Side-chain substitutions in a minibinder for an RNA phosphodiesterase

The starting design is a 63-residue minibinder that lays its first two helices against a helix and neighbouring loops of its target, the RNA 2',3'-cyclic phosphodiesterase from Methylophaga. All structures and binding changes here are computed, not measured in a laboratory.

Target sequence: MRRVFFALWPDDTIRTEVSQLSERLEQPGLRKLKSTNLHVTLAFLGNVEEDVILTLRQRARTLRSSSVTLQFDEIDYWSRPRIVCLTCQKQPLSLYQLVNALNQLIRDLPVHKESRPFRAHMTLARKAKYRPQICFNAISMRAKKFALVESVSLASGVEYRLIESWELQA

Starting design: MPPELEADFERWFEVQRKIRGNRRLSAILYEALMMALANPEYRDLFLAILKALEEYVAAEEEQ

Predicted complex (target, then binder):
């Protein structure tokens, strides 16, 4: 079994912009995410068997959904997971259409299915204790692809590894 | 994407934002959108739920 999720996978430009913002976080004890681990989760699937992963990939190839543009213009503290994350004041319909399409893709598969309302975020740091007070210019991310990503636990920490990505429509 | 769906979505998102602290109402309004996105037969139900919650929020704001 492999621990997998669907995500929007930032390009290098976005990773640089976000990392520069993350460097400005001064809260003691934060565990900041590596630039290579930055992502926006669309659907967490949990531990999934290899044959089901093959099915996910086959179905994802035929998924048709519009490109998504996200304006990350808020920095939030979520106390339950103890994270600092970027969020969006407004989320576009195309994002909910993509999430809905992914929910349909997995409906009959033995994978985790989230019941809570979807809320896009990009985690910057873990072990957070309070909301950072920082001003920043909105970071605009235009996602032209979505991805299936594996979460691998190593002695050195968690590593996110791209399995496959697929184009979204213009 | 039909233009009228976009206008309904903007109304939906505004209400969802205002009721975000109410877990039950947030879940109901979220599922209404997901149902309408999955099946157009739920479009009228989605609009009825949206209208009811808009009125609820408007009544709350008058306090």
């Amino acid at each position: 079994m492999r621990r997998v999720f669907f995500a929007l996978w930032p390009d290098d430009t976005i990773r640089t912009e976000v990392s520069q913002l993350s460097e400005r976080l001064e809260q003691p004890g934060l565990r900041k995410l590596k630039s290579t681990n930055l992502h926006v989760t669309l659907a967490f699937l949990g531990n999934v068997e290899e044959d089901v992963i093959l099915t996910l990939r086959q179905r994802a190839r035929t998924l048709r959904s519009s490109s998504v543009t996200l304006q990350f213009d808020e920095i939030d503290y979520w106390s339950r997971p103890r994270i600092v994350c970027l969020t969006c004041q407004k989320q576009p319909l195309s994002l909910y259409q993509l999430v809905n399409a992914l929910n349909q893709l997995i409906r009959d598969l033995p994978v985790h299915k989230e019941s809570r309302p979807f809320r896009a975020h990009m985690t910057l740091a873990r072990k957070a204790k309070y909301r950072p007070q920082i001003c920043f210019n909105a970071i605009s991310m235009r996602a032209k692809k979505f991805a299936l990503v594996e979460s691998v636990s190593l002695a050195s920490g968690v590593e996110y590894r791209l399995i496959e990505s697929w184009e979204l429509q213009a | 994407m039909p233009p009228e769906l976009e206008a309904d979505f903007e109304r939906w998102f505004e209400v969802q934002r205002k009721i975000r602290g109410n877990r039950r109402l947030s879940a109901i309004l979220y599922e209404a959108l997901m149902m309408a996105l999955a099946n157009p037969e739920y479009r009228d139900l989605f609009l009825a739920i949206l209208k009811a919650l808009e009125e609820y929020v408007a009544a709350e704001e008058e306090q």

Binder residues Phe9, Trp12, Tyr30, Leu33, Met34 and Leu37 surround the target's Tyr96, while Met1, Leu5 and Phe9 cover its Leu93. Phe13 rests on the target's Gln89–Gln91 loop. Throughout, residues numbered above 63 belong to the target and the rest to the binder. Each design is made from, and compared with, the best so far, called the parent.

Do Leu5 to Trp, Phe9 to Val and Leu37 to Thr strengthen, weaken or preserve binding?

Result: They greatly weaken predicted binding, leaving no reliable placement on the target. Smaller side chains at 9 and 37 may uncover target Tyr96, and tryptophan may crowd Leu93.

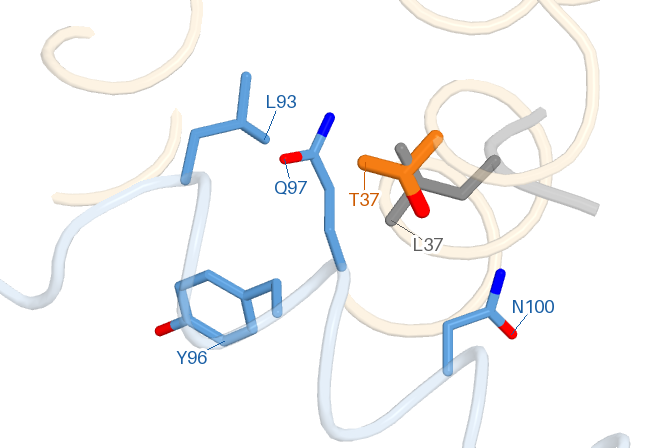
Leu37 to Thr near Tyr96, Gln97 and Asn100, with the old side chain gray, the new one orange and target residues blue. Each close-up shows one of several predicted models, with close polar atoms joined by dashes; only those that persist from model to model count as bonds in the text.

Is the design with Leu5 to Asn, Arg20 to Ile and Tyr30 to Trp worth pursuing?

Result: No, it is predicted to bind far worse, and its position is uncertain. Polar asparagine probably suits target Leu93 poorly, and tryptophan may not fit where Tyr30 meets Tyr96, Pro117 and Phe118.

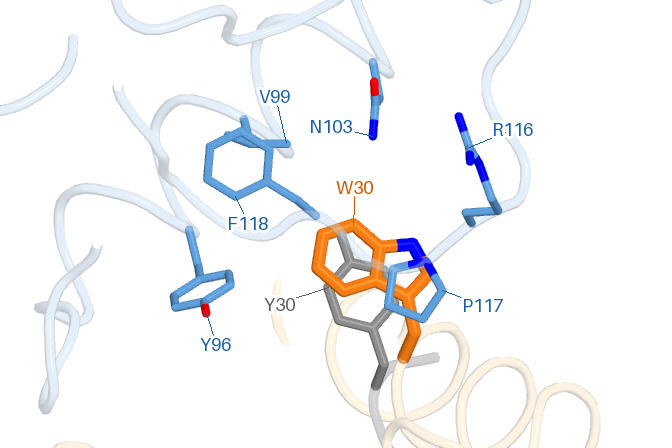
Tyr30 to Trp near target Tyr96, Pro117 and Phe118.

Would Phe9 to His, Ser26 to Gly, Ala27 to Thr and Leu33 to Tyr mature affinity?

Result: Yes, predicted affinity improves, and this becomes the parent. His9 keeps phenylalanine's packing against target Pro92, Leu93 and Tyr96 and adds hydrogen bonds to the backbone of Gln91 and Leu93. A ring that both donates and accepts hydrogen bonds plausibly suits this spot, though its effect is not isolated. The other new residues only graze the target. Elsewhere, Glu6 gains Leu93, the Met34 backbone bonds to Asn100, and Leu37 loses Gln97 and Asn100.

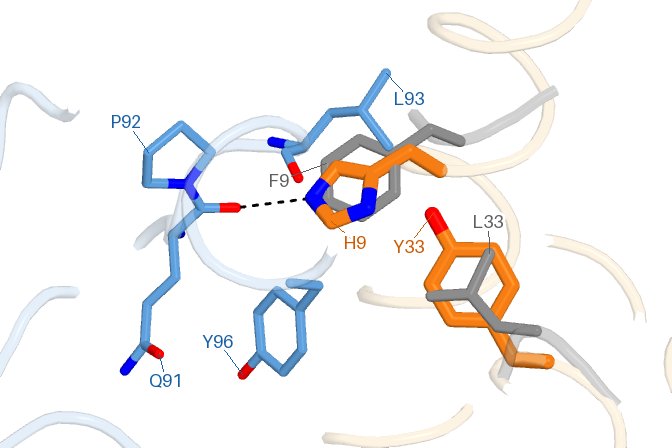
Phe9 to His and Leu33 to Tyr near target Gln91, Leu93 and Tyr96.

Would Gly26 to Val, Tyr30 to Thr, Met34 to Ile and Leu37 to Ser be a step backward?

Result: Yes, modelled binding worsens sharply, and no dependable complex emerges. Shortening residues 30, 34 and 37 likely strips packing from target Tyr96, Pro117 and Asn100.

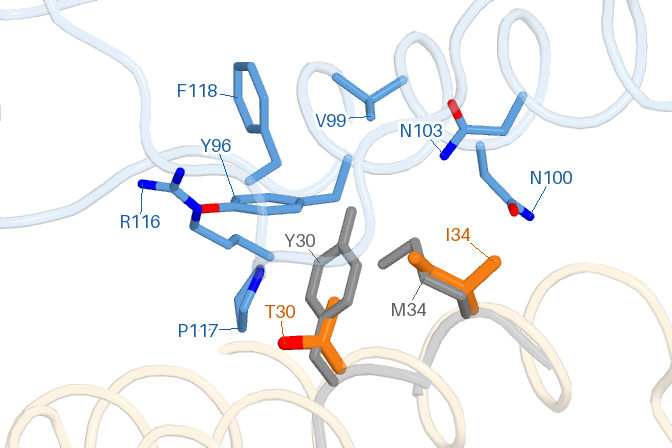
Met34 to Ile and Tyr30 to Thr, overlaid on the parent's pose, near target Tyr96, Asn100 and Pro117.

Would Met1 to Ser, Pro3 to Glu, Phe13 to Asp and Met35 to Gln make the binder bind any differently?

Result: Yes, more weakly, by prediction. Asp13 only brushes target Lys90 and Gln91, where the ring packed, and both Ser1 and Leu5 let go of Leu93. These losses seem to outweigh new packing of Tyr33 on Tyr96. Positions 3 and 35 make no lasting contact either way.

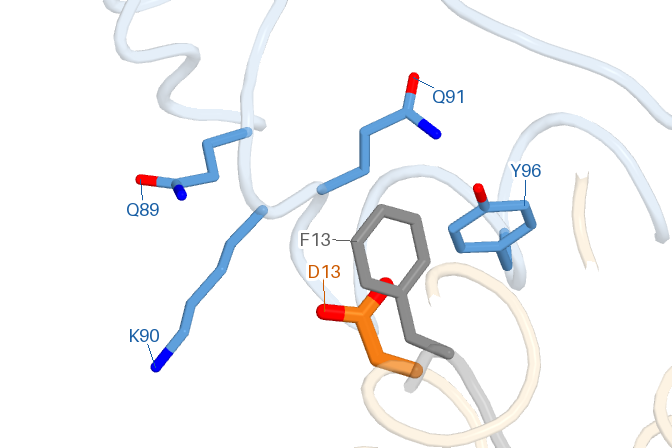
Phe13 to Asp near target Lys90 and Gln91.

Do Phe13 to Ala, Gln16 to Ala and Arg23 to Glu strengthen, weaken or preserve binding?

Result: They weaken it greatly, by this estimate. Ala13 no longer reaches target Lys90 and Gln91, probably the main cost, since positions 16 and 23 make glancing contacts at most. Tyr33 gains Tyr96, but Leu5 loses its packing on Leu93, as does Arg20 on Arg119.

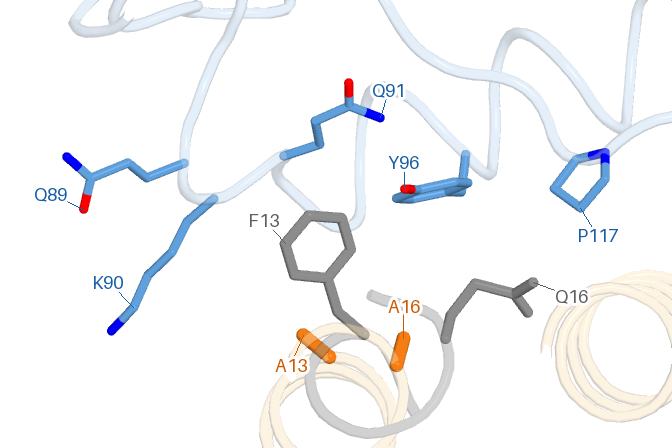
Phe13 to Ala and Gln16 to Ala near target Lys90, Gln91 and Pro117.

Is the design with Phe13 to Leu, Gln16 to Glu, Thr27 to Val and Leu37 to Gln worth pursuing?

Result: No, it is expected to bind far worse. Leu13 keeps target Lys90 but loses Gln91, Gln37 leaves Tyr96, and Leu5 and Glu6 slip off Leu93. Val27 packing against Pro117 and a new Glu10–Lys90 salt bridge apparently cannot compensate.

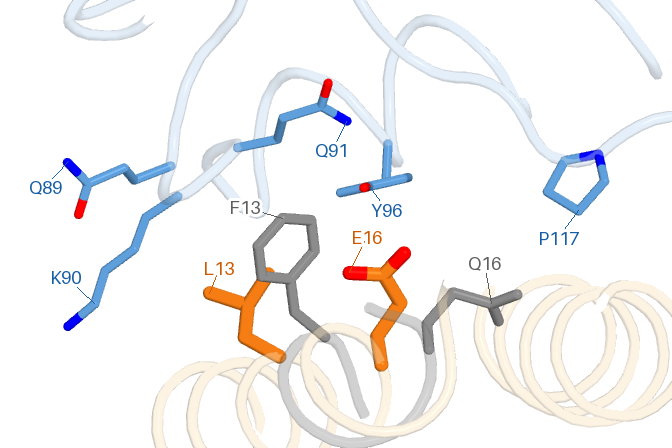
Phe13 to Leu and Gln16 to Glu near target Lys90, Gln91 and Pro117.

Would His9 to Phe, Trp12 to Ser and Arg20 to Glu mature affinity?

Result: No, they severely erode predicted affinity, and the binder finds no clear placement. Glu20 should relieve repulsion from target Arg119, but phenylalanine cannot make histidine's hydrogen bonds, and serine probably leaves Tyr96 exposed.

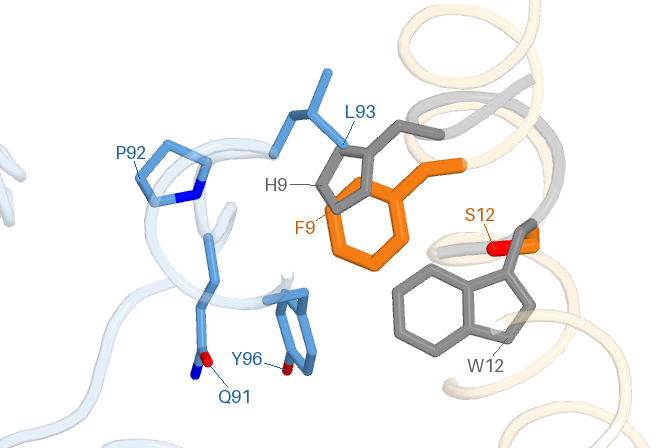
His9 to Phe and Trp12 to Ser, overlaid on the parent's pose, near target Gln91, Leu93 and Tyr96.

Would Met1 to His, Glu6 to Trp and His9 to Trp be a step backward?

Result: Yes, a large one in predicted binding, with no trustworthy complex. All three original residues touch target Leu93. Two tryptophans may overcrowd it while removing His9's hydrogen bonds.

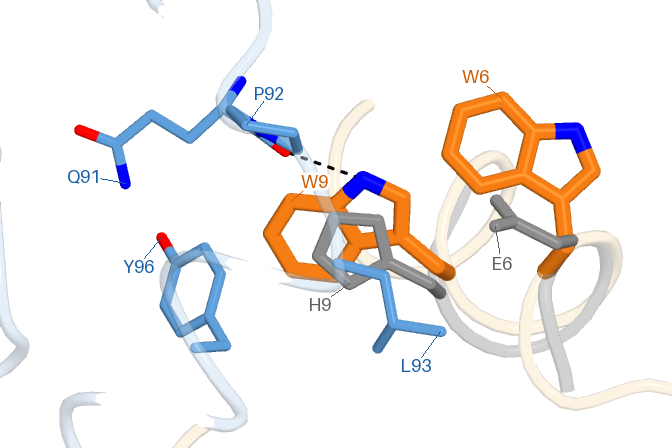
His9 to Trp and Glu6 to Trp near target Pro92 and Leu93.

Would Arg17 to Tyr, Ala36 to Tyr and Ala38 to Ser make the binder bind any differently?

Result: Yes, more strongly, by prediction, and this becomes the parent. Tyr17 hydrogen-bonds to target Glu74, where arginine had no stable partner. Ser38 bonds to Asn100, which alanine only grazed, while the Met34 backbone bond disappears. Phe13 gains Tyr96, and Tyr36 makes no lasting contact. Adding hydroxyls around an intact core may explain the gain, though no single substitution can be credited.

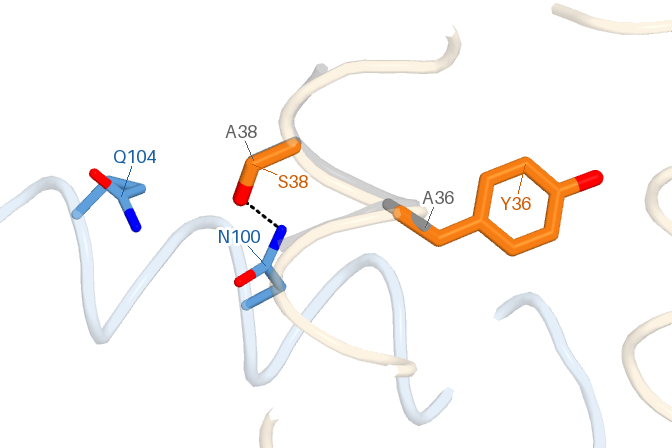
Ala38 to Ser and Ala36 to Tyr, with target Asn100 and Gln104.

Do Met1 to Asp, Leu5 to Thr, Tyr17 to Phe and Leu37 to Met strengthen, weaken or preserve binding?

Result: They weaken it, by this estimate. Asp1 leaves target Leu93, and Phe17, lacking a hydroxyl, trades the Glu74 bond for packing against Arg119. Thr5 and Met37 keep their predecessors' partners, but Met34 loses Tyr96. Several modest losses may add up.

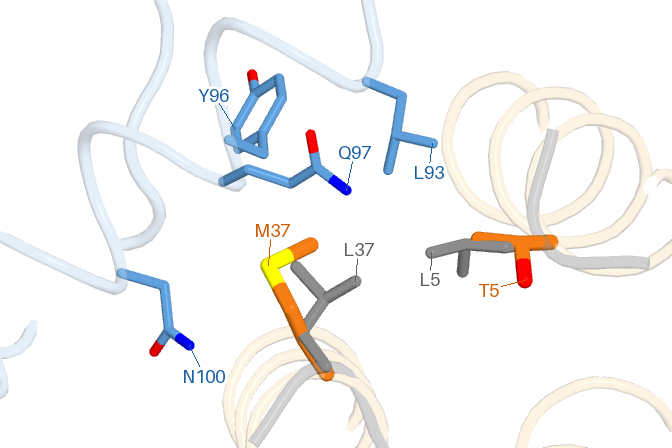
Leu37 to Met and Leu5 to Thr near target Leu93, Tyr96 and Asn100.

Is the design with Glu6 to Asp, Tyr30 to Phe and Glu31 to Pro worth pursuing?

Result: No, computed binding is far worse. The contacts explain little: Phe30 keeps tyrosine's partners, Asp6 loosens from target Leu93, and Pro31 loses only a faint touch on Ser115. Proline may distort the binder's second helix.

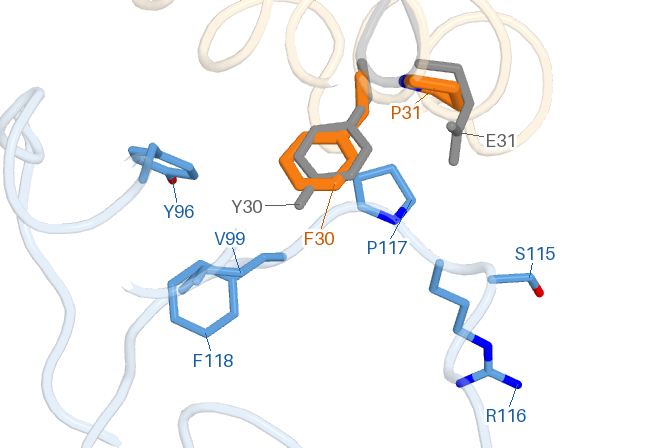
Tyr30 to Phe and Glu31 to Pro near target Tyr96, Ser115 and Pro117.

Would Trp12 to Met, Phe13 to Met, Gly26 to Leu and Tyr30 to Ser mature affinity?

Result: No, they erode predicted affinity. Both methionines keep the rings' partners, but Ser30 loses target Tyr96 and Phe118. New contacts may cushion the loss, including Leu26 on Pro117, a Glu14–Lys90 salt bridge and a Gln16–Tyr96 hydrogen bond.

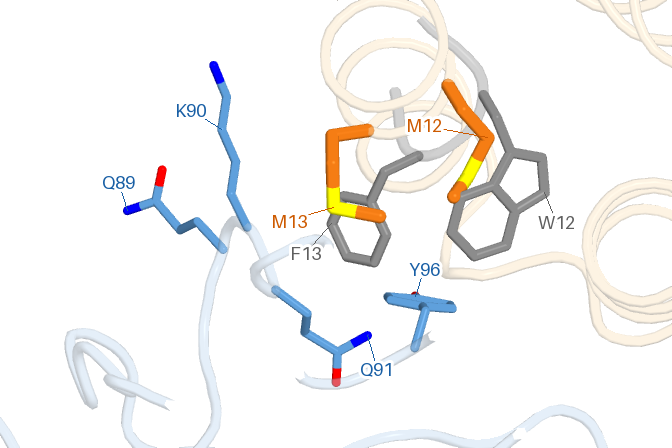
Phe13 to Met and Trp12 to Met near target Lys90, Gln91 and Tyr96.

Would Glu6 to Tyr, His9 to Trp, Phe13 to Gln and Leu37 to Asn be a step backward?

Result: Yes, modelled binding worsens greatly, and the binder's position is unresolved. Tryptophan probably cannot reproduce His9's fit against the target backbone, and polar amides replace two hydrophobic neighbours of Tyr96.

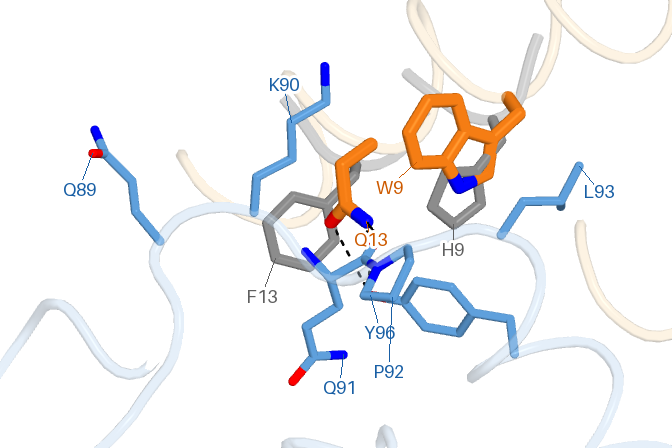
His9 to Trp and Phe13 to Gln near target Gln91, Leu93 and Tyr96.

Would Leu5 to Tyr, Tyr30 to Trp and Leu37 to Ser make the binder bind any differently?

Result: Yes, far more weakly, by prediction, with no convincing complex. Larger rings may crowd target Leu93 and Pro117, while serine likely gives up leucine's packing against Tyr96 and Asn100.

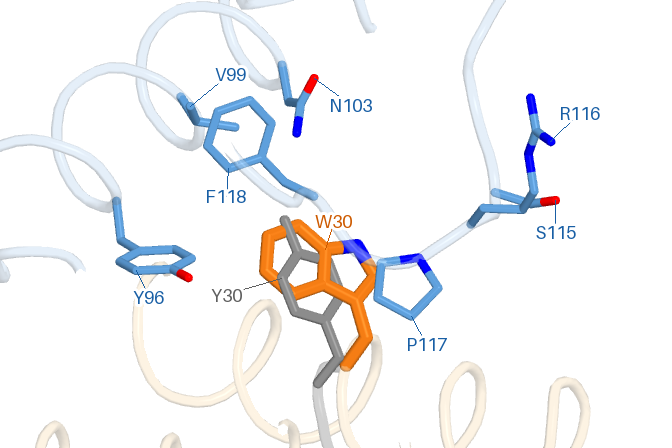
Tyr30 to Trp near target Tyr96, Pro117 and Phe118.

Do Glu6 to Gln, Arg23 to Glu and Leu53 to Ser strengthen, weaken or preserve binding?

Result: They roughly preserve it, by this estimate, and the parent stays. Glu23 gains a salt bridge to target Arg80, while Gln6 loosens from Leu93 and Tyr17 swaps its Glu74 bond for packing against Arg119. These changes may cancel. Position 53 remains out of contact.

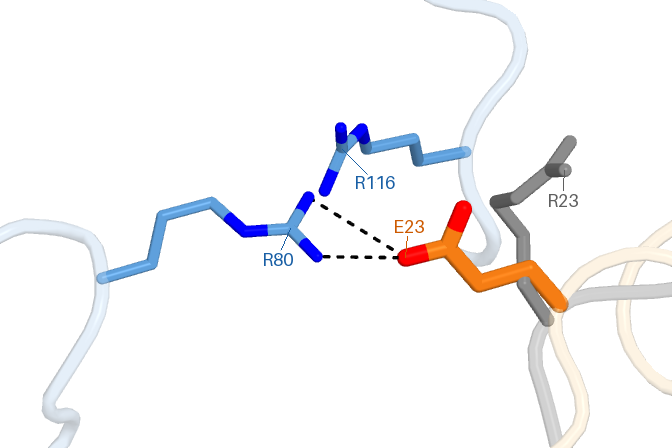
Arg23 to Glu near target Arg80 and Arg116.

Is the design with Glu6 to Leu, His9 to Phe, Phe13 to Tyr and Arg20 to Ala worth pursuing?

Result: No, it is predicted to bind far worse. Phe9 packs as histidine did but lacks its bonds to the target backbone, Leu6 leaves Leu93, and Tyr17 loses Glu74. Tyr13 gains bonds to the Gln89 and Gln91 backbone, Glu10 pairs with Lys90, and Ala20 removes a like charge beside Arg119. The decline despite these gains suggests that His9's bonds are hard to replace.

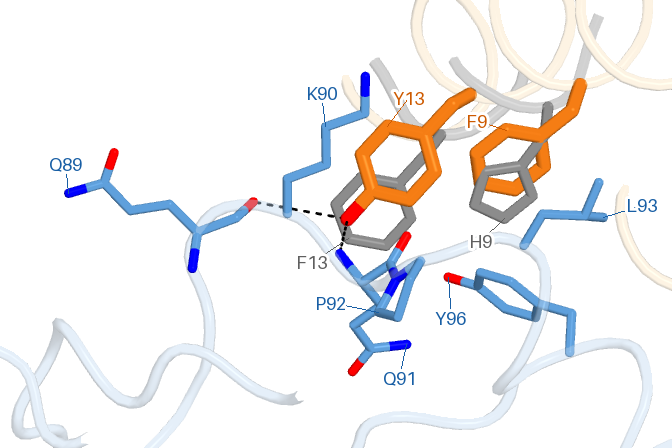
His9 to Phe and Phe13 to Tyr near target Gln89, Gln91 and Leu93.

Would Met1 to Gly, Leu5 to Met, Phe13 to Asp and Glu14 to Asp mature affinity?

Result: No, predicted affinity falls. Asp13 keeps target Lys90 and Gln91 and bonds to the Gln91 backbone, but loses Tyr96. Met5 holds Leu93, Gly1 now only skims it, and position 14 stays out of contact. Reduced hydrophobic cover is a plausible cause.

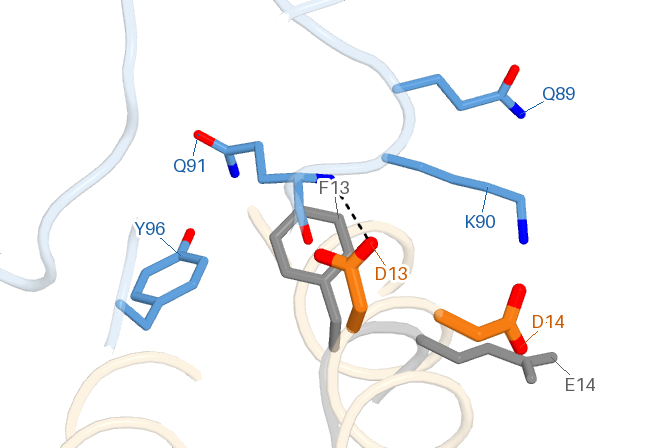
Phe13 to Asp and Glu14 to Asp, with target Lys90, Gln91 and Tyr96.

The best design overall carries His9, Gly26, Thr27 and Tyr33 together with the later Tyr17, Tyr36 and Ser38. Its interface is confidently modelled, and it is predicted to bind far better than the starting design.

Final design: MPPELEADHERWFEVQYKIRGNRRLGTILYEAYMMYLSNPEYRDLFLAILKALEEYVAAEEEQ

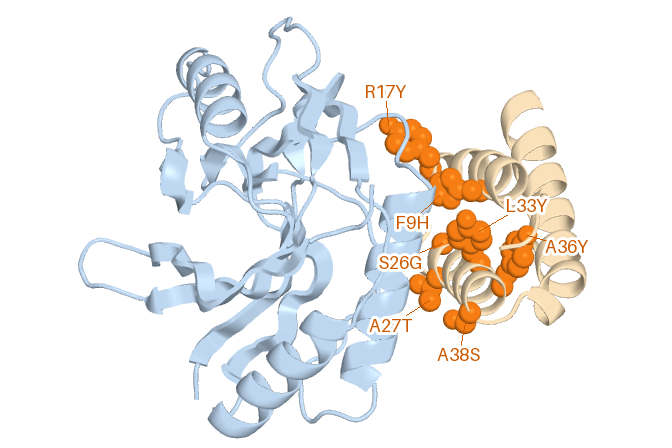
The final complex, with the target pale blue, the binder pale orange and side chains that differ from the start as orange spheres.

The predictions favor a binder that covers target Leu93 and Tyr96 and adds hydrogen bonds around them, although every preference is inferred from grouped substitutions. Position 9 favors histidine, which both packs and bonds to the target backbone. Trp12, Phe13 and Tyr30 supply aromatic rings around Tyr96, joined by hydrophobic Met34 and Leu37, while Met1, Leu5 and Glu6 cover Leu93. At the rim, the predictions favor hydroxyls at 17 and 38, facing target Glu74 and Asn100. They disfavor small or polar replacements at 13, 30 and 37, tryptophan at 9 or 30, proline within the second helix, and trading core packing for peripheral salt bridges.